The site on this target, a glycosyltransferase-like family protein from Alphaproteobacteria, posed a mixed chemical problem. Flanked by helices and loops, a β-strand presented backbone groups needing hydrogen-bond partners amid both greasy and polar side chains. All structures and binding outcomes here were predictions, with no measured affinities behind them.

Target sequence: MAALFHVYTLARTSDIPILQRDLCRSPYIANGCVELTVLWNQPSAAAAYARAIETATADFLIFAHCDVYFPENWFERLAWEVDRLTRLDPNWAVAATAGITSAGEMVGRIFDTALVPCFPETSGIFGRPLNMPVRIESFDELAFVVRRETGVSFDPLLPEFHLYATDLALEAERKGKTCYGLDMPVIHNAKAQLSLGPDYVRSYRYMVKKWRDRLPVATTCGPVTRNPFSLPIRRLRTRYKALFKPSSYSTERLSNPAAKAKELGLDRVLAAPLVEAAGVLEGQ

Starting 88-residue minibinder: MRRMFAMLEGMGINLSNFDPDDFVLEPPDPNVPGQNIDDIDEAAEKAIDDLDQGFTMEITVSLKGIRVKLFDPDGEEVFSRFMRRKPK

Predicted complex (target, then binder):
């Protein structure tokens, strides 16, 4: 188990209670069976994670926000999924819990506390269930898996803490590797939806300059494009919503994400393919 | 050892399934330059203050042990200690 998976996250001192409540409460992290590295006070996500990959030895590297809780069975399910995915496409480099296809379709499932007002019918779960891995164009930074042997890594010059997953997807593509969405729900215990602030603009402008000849690229937070008006219009739209629909932008974080995961049955969702696979006999 | 565990828990690391008596502090790596802090309890007391001054830190937790690394604002590793889990 320790040689198979290693989880990486970023934190500042203001994140200590979040890390304690969410990521470090995850069963396999709490018991030490999955290695965890916390990278404190880093200048950017991509620089920190690029350095982390340089010395990594686990077969599969999991990068997650510190406000992500991994339910029971998540790492058993991941072992099963990466084995299946390798058989389906030996060329895969990245697998993600929340992705977007080239057609703009969100795939995978997450429970996101900041989105509860947006998805009341499903109690804040967004995305769609998947029976098979689905090819994706990019993915969300909240939780994703990198296959170390592919040599795919982050660009250490990408500034700030945004769009490093999208950059990684494009770096994988440039190396001839593939990215997939997997139906492996997590809890993202977020307080608010992504704001498109100055830090995001800096990351975005870097992406436009770097990937000019490849753009546009779909992302879970809106496309990155060469059109100079695309981001300003998105920022104005977000500002309009904040002024006139403020109740849709924040919610309280869960005090106990483990209890919520059990209430939502995420442990059973994660275990289901494992149970079916164990019981299946060919033609019987 | 107890003071280091208290510092790690104060930083949000869940060590409730770890017994400090099961760990042995390995000596400092002589090949790591600038490793002048020999007292692990003194290093633990300094860790939060150093983060406020632009230092960075890396904490790795596994069944094999716990590693703490500290880097100055220029990115140089100035502290590295490993608390190895005793074999059973």
């Amino acid at each position: 188990m320790a040689a198979l998976f290693h989880v990486y996250t970023l934190a500042r001192t203001s994140d200590i209670p979040i890390l304690q409540r969410d990521l470090c409460r995850s069963p396999y992290i709490a018991n030490g069976c999955v290695e965890l590295t916390v990278l404190w006070n880093q200048p950017s996500a991509a620089a920190a994670y690029a350095r982390a990959i340089e010395t990594a030895t686990a077969d599969f590297l999991i990068f997650a926000h510190c406000d992500v809780y991994f339910p029971e069975n998540w790492f058993e399910r991941l072992a099963w999924e990466v084995d299946r995915l390798t058989r389906l496409d030996p060329n895969w480099a990245v697998a993600a819990t929340a992705g977007i296809t080239s057609a703009g379709e969100m795939v995978g499932r997450i429970f996101d506390t900041a989105l509860v007002p947006c998805f009341p019918e499903t109690s804040g779960i967004f995305g769609r269930p998947l029976n098979m891995p689905v090819r994706i164009e990019s993915f969300d930074e909240l939780a994703f898996v990198v296959r170390r042997e592919t040599g795919v890594s982050f660009d250490p010059l990408l500034p700030e803490f945004h769009l490093y997953a999208t950059d990684l997807a494009l770096e994988a593509e440039r190396k001839g590797k593939t990215c997939y969405g997997l139906d492996m729900p997590v809890i993202h215990n977020a307080k608010a939806q992504l704001s498109l602030g100055p830090d995001y603009v800096r990351s975005y402008r870097y992406m436009v300059k770097k990937w000019r000849d490849r753009l546009p690229v779909a992302t879970t937070c809106g496309p990155v494009t060469r059109n100079p008006f695309s981001l300003p219009i998105r920022r104005l739209r977000t500002r309009y919503k904040a002024l006139f629909k403020p109740s849709s932008y924040s919610t309280e974080r869960l005090s106990n994400p483990a209890a919520k995961a059990k209430e939502l049955g995420l442990d059973r969702v994660l275990a289901a393919p494992l149970v079916e696979a164990a019981g299946v006999l060919e033609g019987q | 050892m107890r003071r280091m565990f208290a510092m790690l828990e104060g930083m949000g690391i869940n060590l409730s399934n770890f017994d400090p008596d099961d760990f042995v502090l390995e000596p400092p790596d002589p090949n790591v330059p600038g490793q002048n802090i020999d007292d692990i309890d003194e290093a633990a007391e300094k860790a939060i203050d150093d983060l406020d001054q632009g230092f960075t830190m890396e904490i790795t937790v596994s069944l094999k042990g716990i590693r703490v690394k500290l880097f100055d604002p220029d990115g140089e590793e100035v502290f590295s200690r490993f608390m190895r889990r005793k074999p059973k």

Each candidate was made from, and compared with, the parent sequence, meaning the best design up to that point.

## Candidate 1: N17D + V61I

The binder's loop residue Asn17 hydrogen-bonded to the backbone of target Ala30, while Val61, in strand 2, paired backbone to backbone with target Leu36. The candidate ranked worse and was dropped. Ile61 kept the pairing, but Asp17 made no steady contact, and binder Asn14 lost its bond to target Cys24. Aspartate cannot donate a hydrogen bond as asparagine does, which may have loosened the loop.

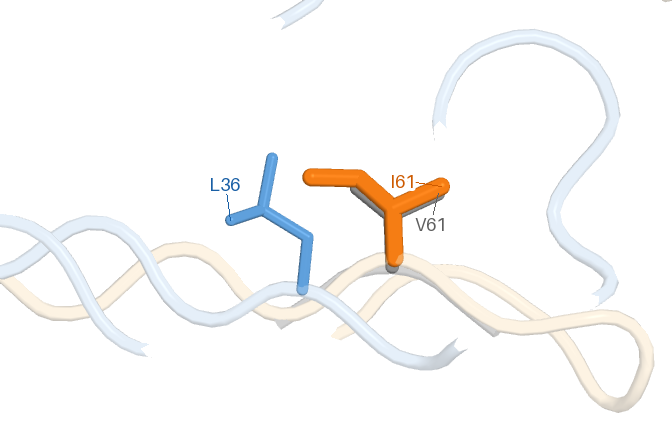
V61I beside target Leu36, with the old side chain in gray, the new one in orange and the target in blue. In every panel, a dashed line is a polar contact in that particular model; the discussion ignores those that don't recur across predictions.

## Candidate 2: G10D + L51Y

Gly10, in the binder's first helix, grazed target Ile16. Leu51, in its second, lay against target Thr13 and Asn41 and bonded to Asn41 through its backbone. Computed binding was essentially unchanged, so the parent sequence stayed. Asp10 remained peripheral, and Tyr51 kept only the packing on Asn41, suggesting some latitude at position 51.

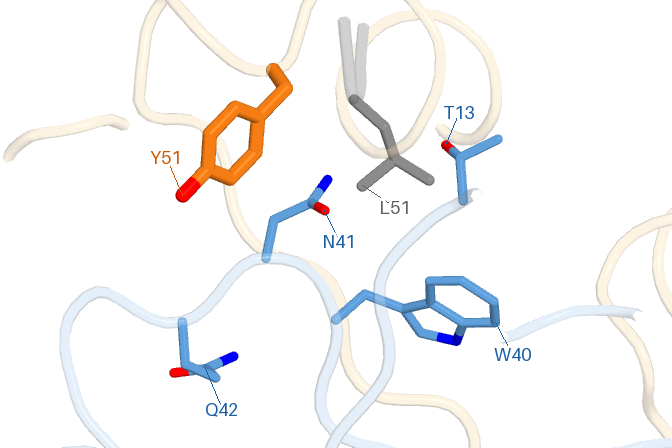
L51Y with target Thr13, Trp40, Asn41 and Gln42.

## Candidate 3: M57F + T60K

Both mutations fell in binder strand 2, where Met57 met target Trp40 through backbone pairing and packing, and Thr60 hydrogen-bonded to target Thr37. Computed binding went down sharply, and the pair was discarded. Phe57 kept both kinds of contact, while Lys60 traded its bond for packing on target His6 and a salt bridge to target Glu35. The rigid ring may have fitted poorly, or the lost threonine bond may have mattered.

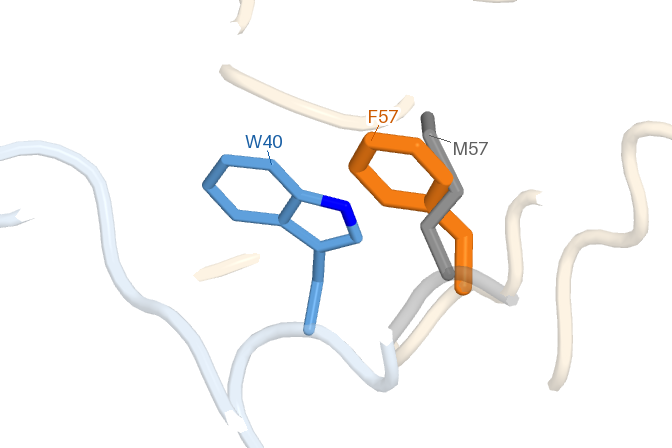
M57F next to target Trp40.

## Candidate 4: L51E + V61R

Charged residues replaced binder Leu51, which touched target Thr13 and Asn41, and Val61, the backbone partner of target Leu36. The candidate ranked level with the parent sequence and was not kept. Glu51 hydrogen-bonded to Thr13, and Arg61 added bonds to the backbone of target Ile29 and Val34. However, binder Phe18 and Leu63 lost packing on the target loop from Asn31 to Cys33, perhaps cancelling any gain.

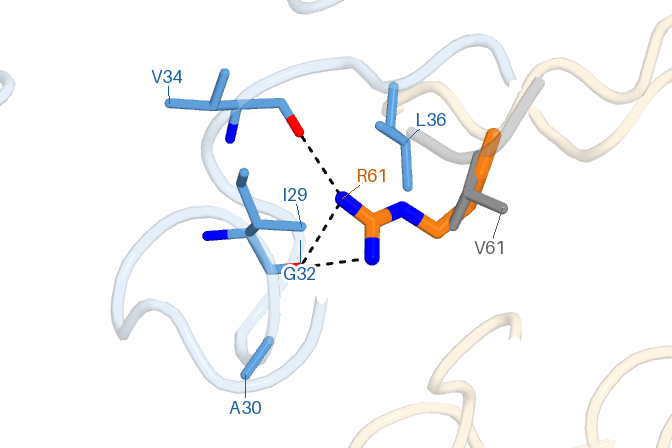
V61R among target Ile29, Ala30, Gly32, Val34 and Leu36.

## Candidate 5: M57K + S62T

In the binder strand, Met57 rested on target Trp40 and Ser62 on target Glu35. Together the mutations were expected to reduce affinity greatly, and neither was retained. The same contacts persisted, so they did not explain the drop. One possibility was that lysine's charge was costly where methionine had offered the indole ring a nonpolar partner.

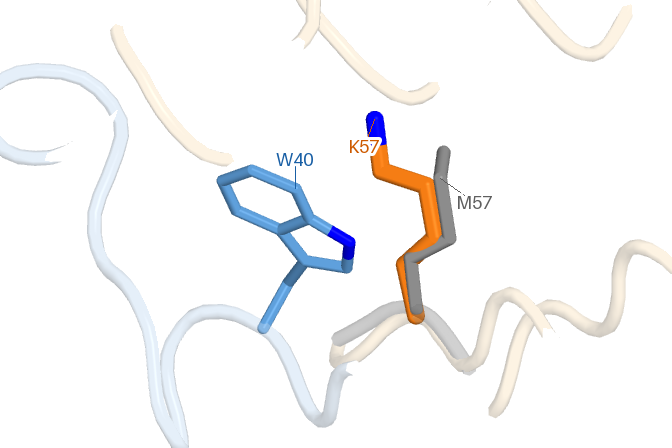
M57K alongside target Trp40.

## Candidate 6: N14D + N17A

Binder Asn14 bonded to the backbone of target Cys24 and packed against it and Ala30; binder Asn17 bonded to the Ala30 backbone. This candidate ranked below the parent sequence and was set aside. Asp14 kept only the Cys24 packing, and Ala17 merely brushed target Ala30 and Asn31. As in candidate 1, losing both loop hydrogen bonds was a plausible cause.

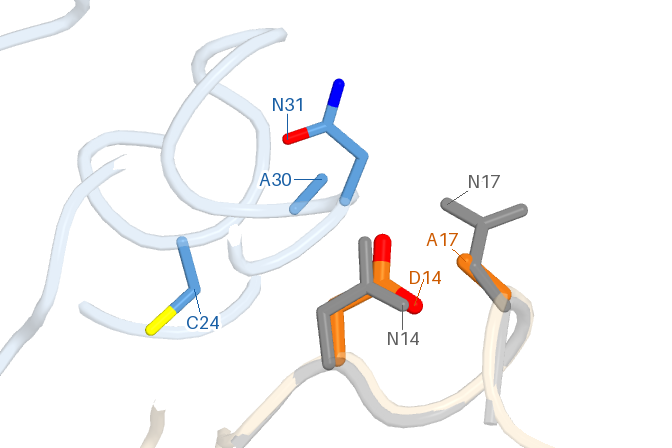
N14D + N17A near target Cys24, Ala30 and Asn31.

## Candidate 7: I59P + T60H

In the middle of the binder strand, Ile59 paired with target Val38 and packed on Trp40, while Thr60 bonded to target Thr37. Computed binding fell steeply, leaving the parent sequence in place. The binder could no longer be positioned reliably. Proline lacks a backbone NH and fits β-strands poorly, so it probably disrupted the pairing, although His60 may have contributed.

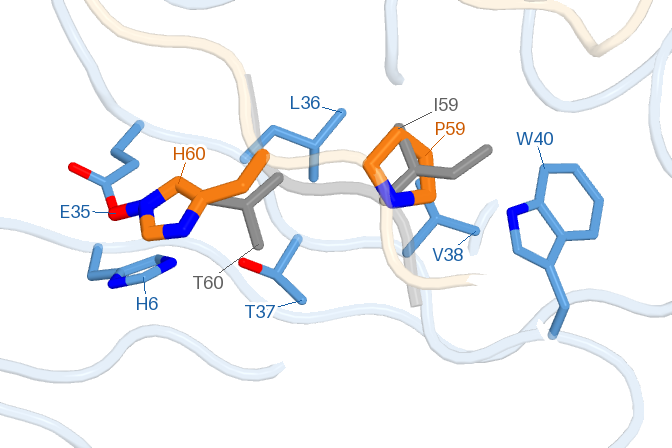
I59P + T60H with target His6, Glu35, Leu36, Thr37, Val38 and Trp40.

## Candidate 8: M11Q + I59Y

Met11, in the binder's first helix, and Ile59, in its strand, both leaned on target Trp40. The candidate ranked far worse and was abandoned. No trustworthy binding arrangement emerged. Glutamine may have been too polar for this hydrophobic cluster, tyrosine too bulky, or both.

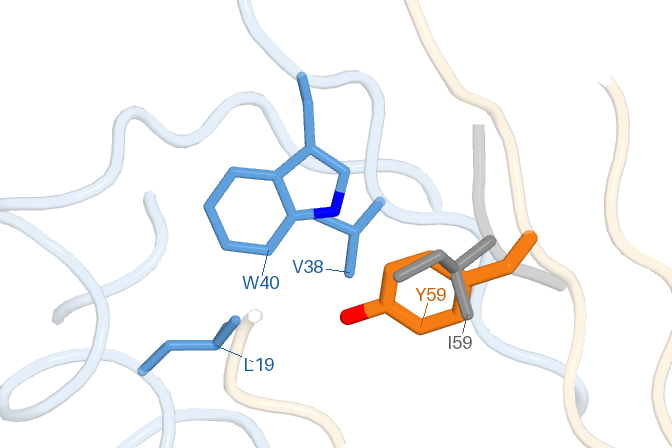
I59Y with target Leu19, Val38 and Trp40.

## Candidate 9: I13Y + D50L

The binder's loop residue Ile13 only skimmed target Leu19, Cys24 and Val38, and Asp50, in helix 2, had no lasting target contact. The pair was expected to enhance affinity, and the candidate became the parent sequence. Tyr13 packed against target Leu36, Val38 and Trp40 and hydrogen-bonded to Trp40, although binder Asn14 lost its Cys24 bond and Phe18 its contact with target Asn31. The larger ring may have covered this greasy patch better. Leu50 stayed off the interface but could have helped by stabilizing its helix.

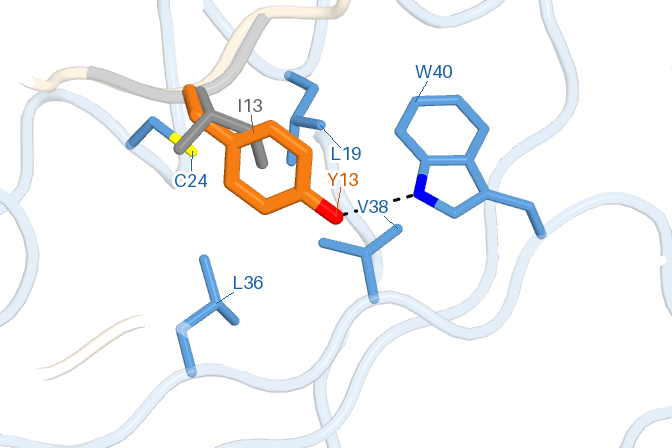
I13Y among target Leu19, Cys24, Leu36, Val38 and Trp40.

## Candidate 10: N36L + I59V

Binder Asn36 sat in a loop without steady target contact, while Ile59 paired with target Val38 and had packed on Trp40. Computed binding went up, and both mutations were carried forward. The binder's new Leu36 made no steady contact either, and Val59 kept only the backbone pairing. Binder Tyr13 and Asn14 also lost packing on target Leu36 and Cys24, respectively. The contacts did not account for the gain, though a smaller, strand-favoring valine might have eased crowding.

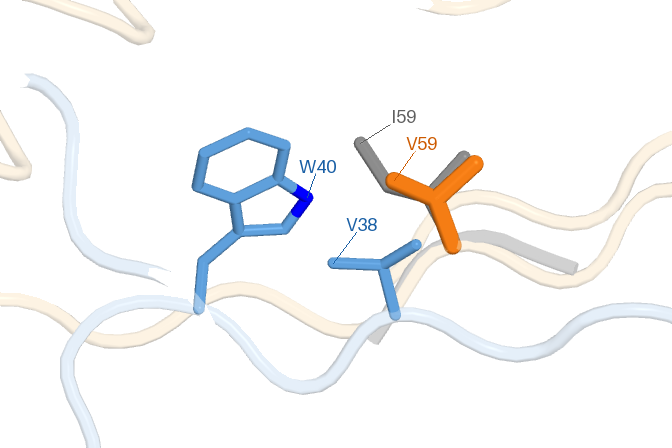
I59V beside target Val38 and Trp40.

## Candidate 11: Y13I + N14L

Binder Tyr13 lay on target Val38 and Trp40, hydrogen-bonding to the latter, and Asn14 touched target Ala30. The ranking hardly moved, so the parent sequence was kept. Ile13 made only glancing contacts, while Leu14 settled against target Cys24 and Arg25. Either the new packing offset the loss, or Tyr13 mattered less than its contacts implied.

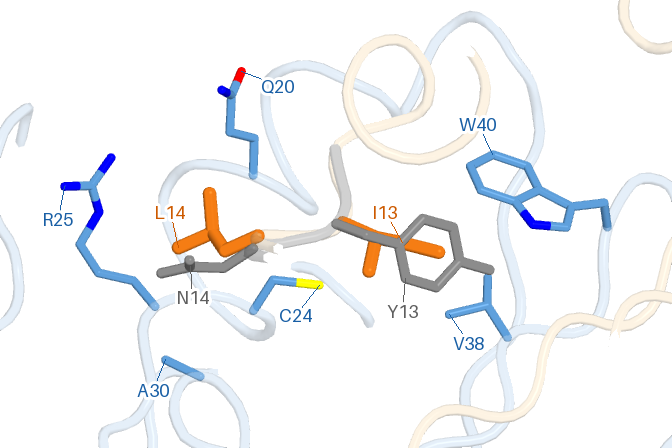
Y13I + N14L with target Gln20, Cys24, Arg25, Ala30, Val38 and Trp40.

## Candidate 12: M57V + L63F

Binder Met57 packed on target Trp40. Leu63, just past the strand, made a backbone bond to target Gly32 and packed on it and Cys33. A large loss of affinity was predicted, and the mutations went no further. Val57 still met Trp40, but Phe63 lost Cys33 and binder Phe18 lost Gly32. Aromatic, charged and branched replacements for Met57 had all accompanied steep drops, suggesting that its flexible, uncharged chain suited Trp40, though none was tested alone.

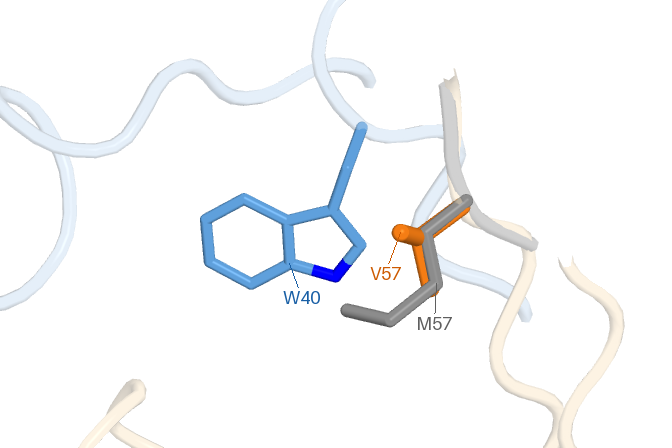
M57V against target Trp40.

## Candidate 13: L51T + F71I

Binder Leu51 now packed on target Thr13 and Trp40 and bonded to Asn41, while Phe71, in strand 3, rested on target Arg51. The candidate ranked much worse and was not adopted. Thr51 and Ile71 scarcely reached Asn41 and Arg51, respectively, and binder Asn14 and Phe18 lost packing too. Since tyrosine and glutamate had been tolerated at position 51, threonine may have been too short or unsuited to the helix. Losing an aromatic face against arginine could also have hurt.

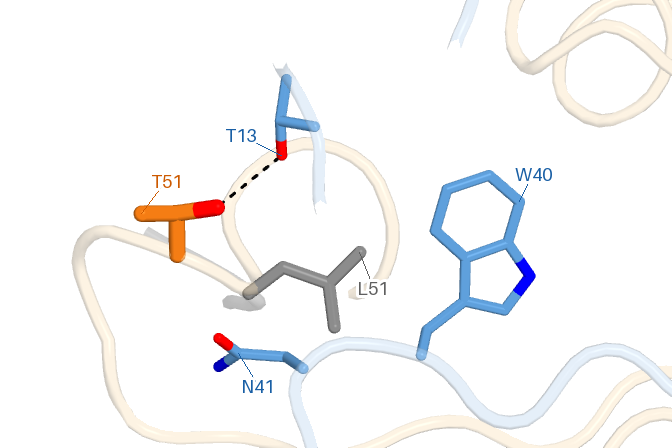
L51T near target Thr13, Trp40 and Asn41.

## Candidate 14: Y13V + L63P

Binder Tyr13 engaged target Val38 and Trp40, and Leu63 held target Gly32 and Cys33. Predicted affinity stayed about the same, and the parent sequence stood. Val13 only grazed target Cys24, and Pro63 lost the backbone bond and most of its packing, while binder Asn17 regained its bond to target Ala30. That bond may have compensated, but neither Tyr13 nor Leu63 appeared indispensable.

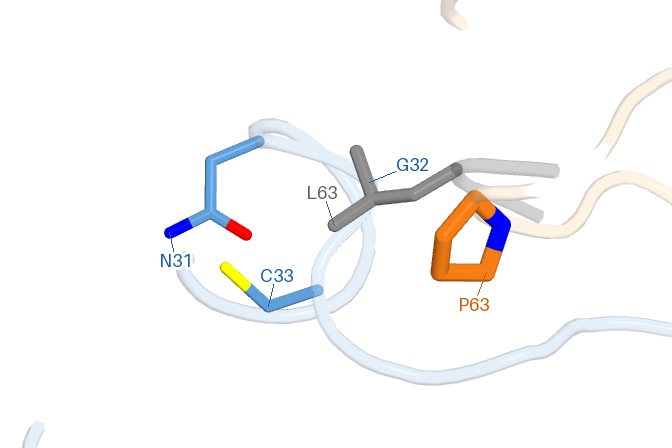
L63P beside target Asn31, Gly32 and Cys33.

## The final design

Candidate 10 was the best overall, carrying I13Y + N36L + D50L + I59V. It ranked far better than the starting design, and its interface was predicted with confidence.

Final sequence: MRRMFAMLEGMGYNLSNFDPDDFVLEPPDPNVPGQLIDDIDEAAEKAIDLLDQGFTMEVTVSLKGIRVKLFDPDGEEVFSRFMRRKPK

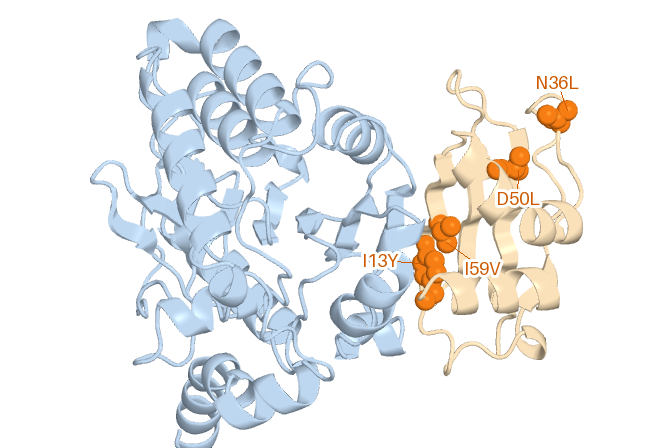
The whole final complex, with the target in pale blue, the binder in pale orange and side chains differing from the start as orange spheres.

## What the target wanted

The predictions favored a binder strand whose positions 57, 59 and 61 paired with target Trp40, Val38 and Leu36. They favored flexible methionine at 57, a compact branched side chain at 59, and threonine at 60 to bond with target Thr37. Binder Met11 and Leu51 completed a nonpolar cluster around Trp40, and Phe71 offered a ring to target Arg51. Tyr13 fitted the hydrophobic patch but was replaceable, and positions 61 and 63 allowed some variety.

The changes to avoid were proline or a bulky ring at 59, replacing Met57 or Thr60, making Met11 polar, shrinking positions 51 and 71 together, and stripping both loop asparagines of their hydrogen bonds. Added salt bridges or polar bonds did not guarantee better computed binding. Because mutations always came in pairs, each single-position preference remained an inference.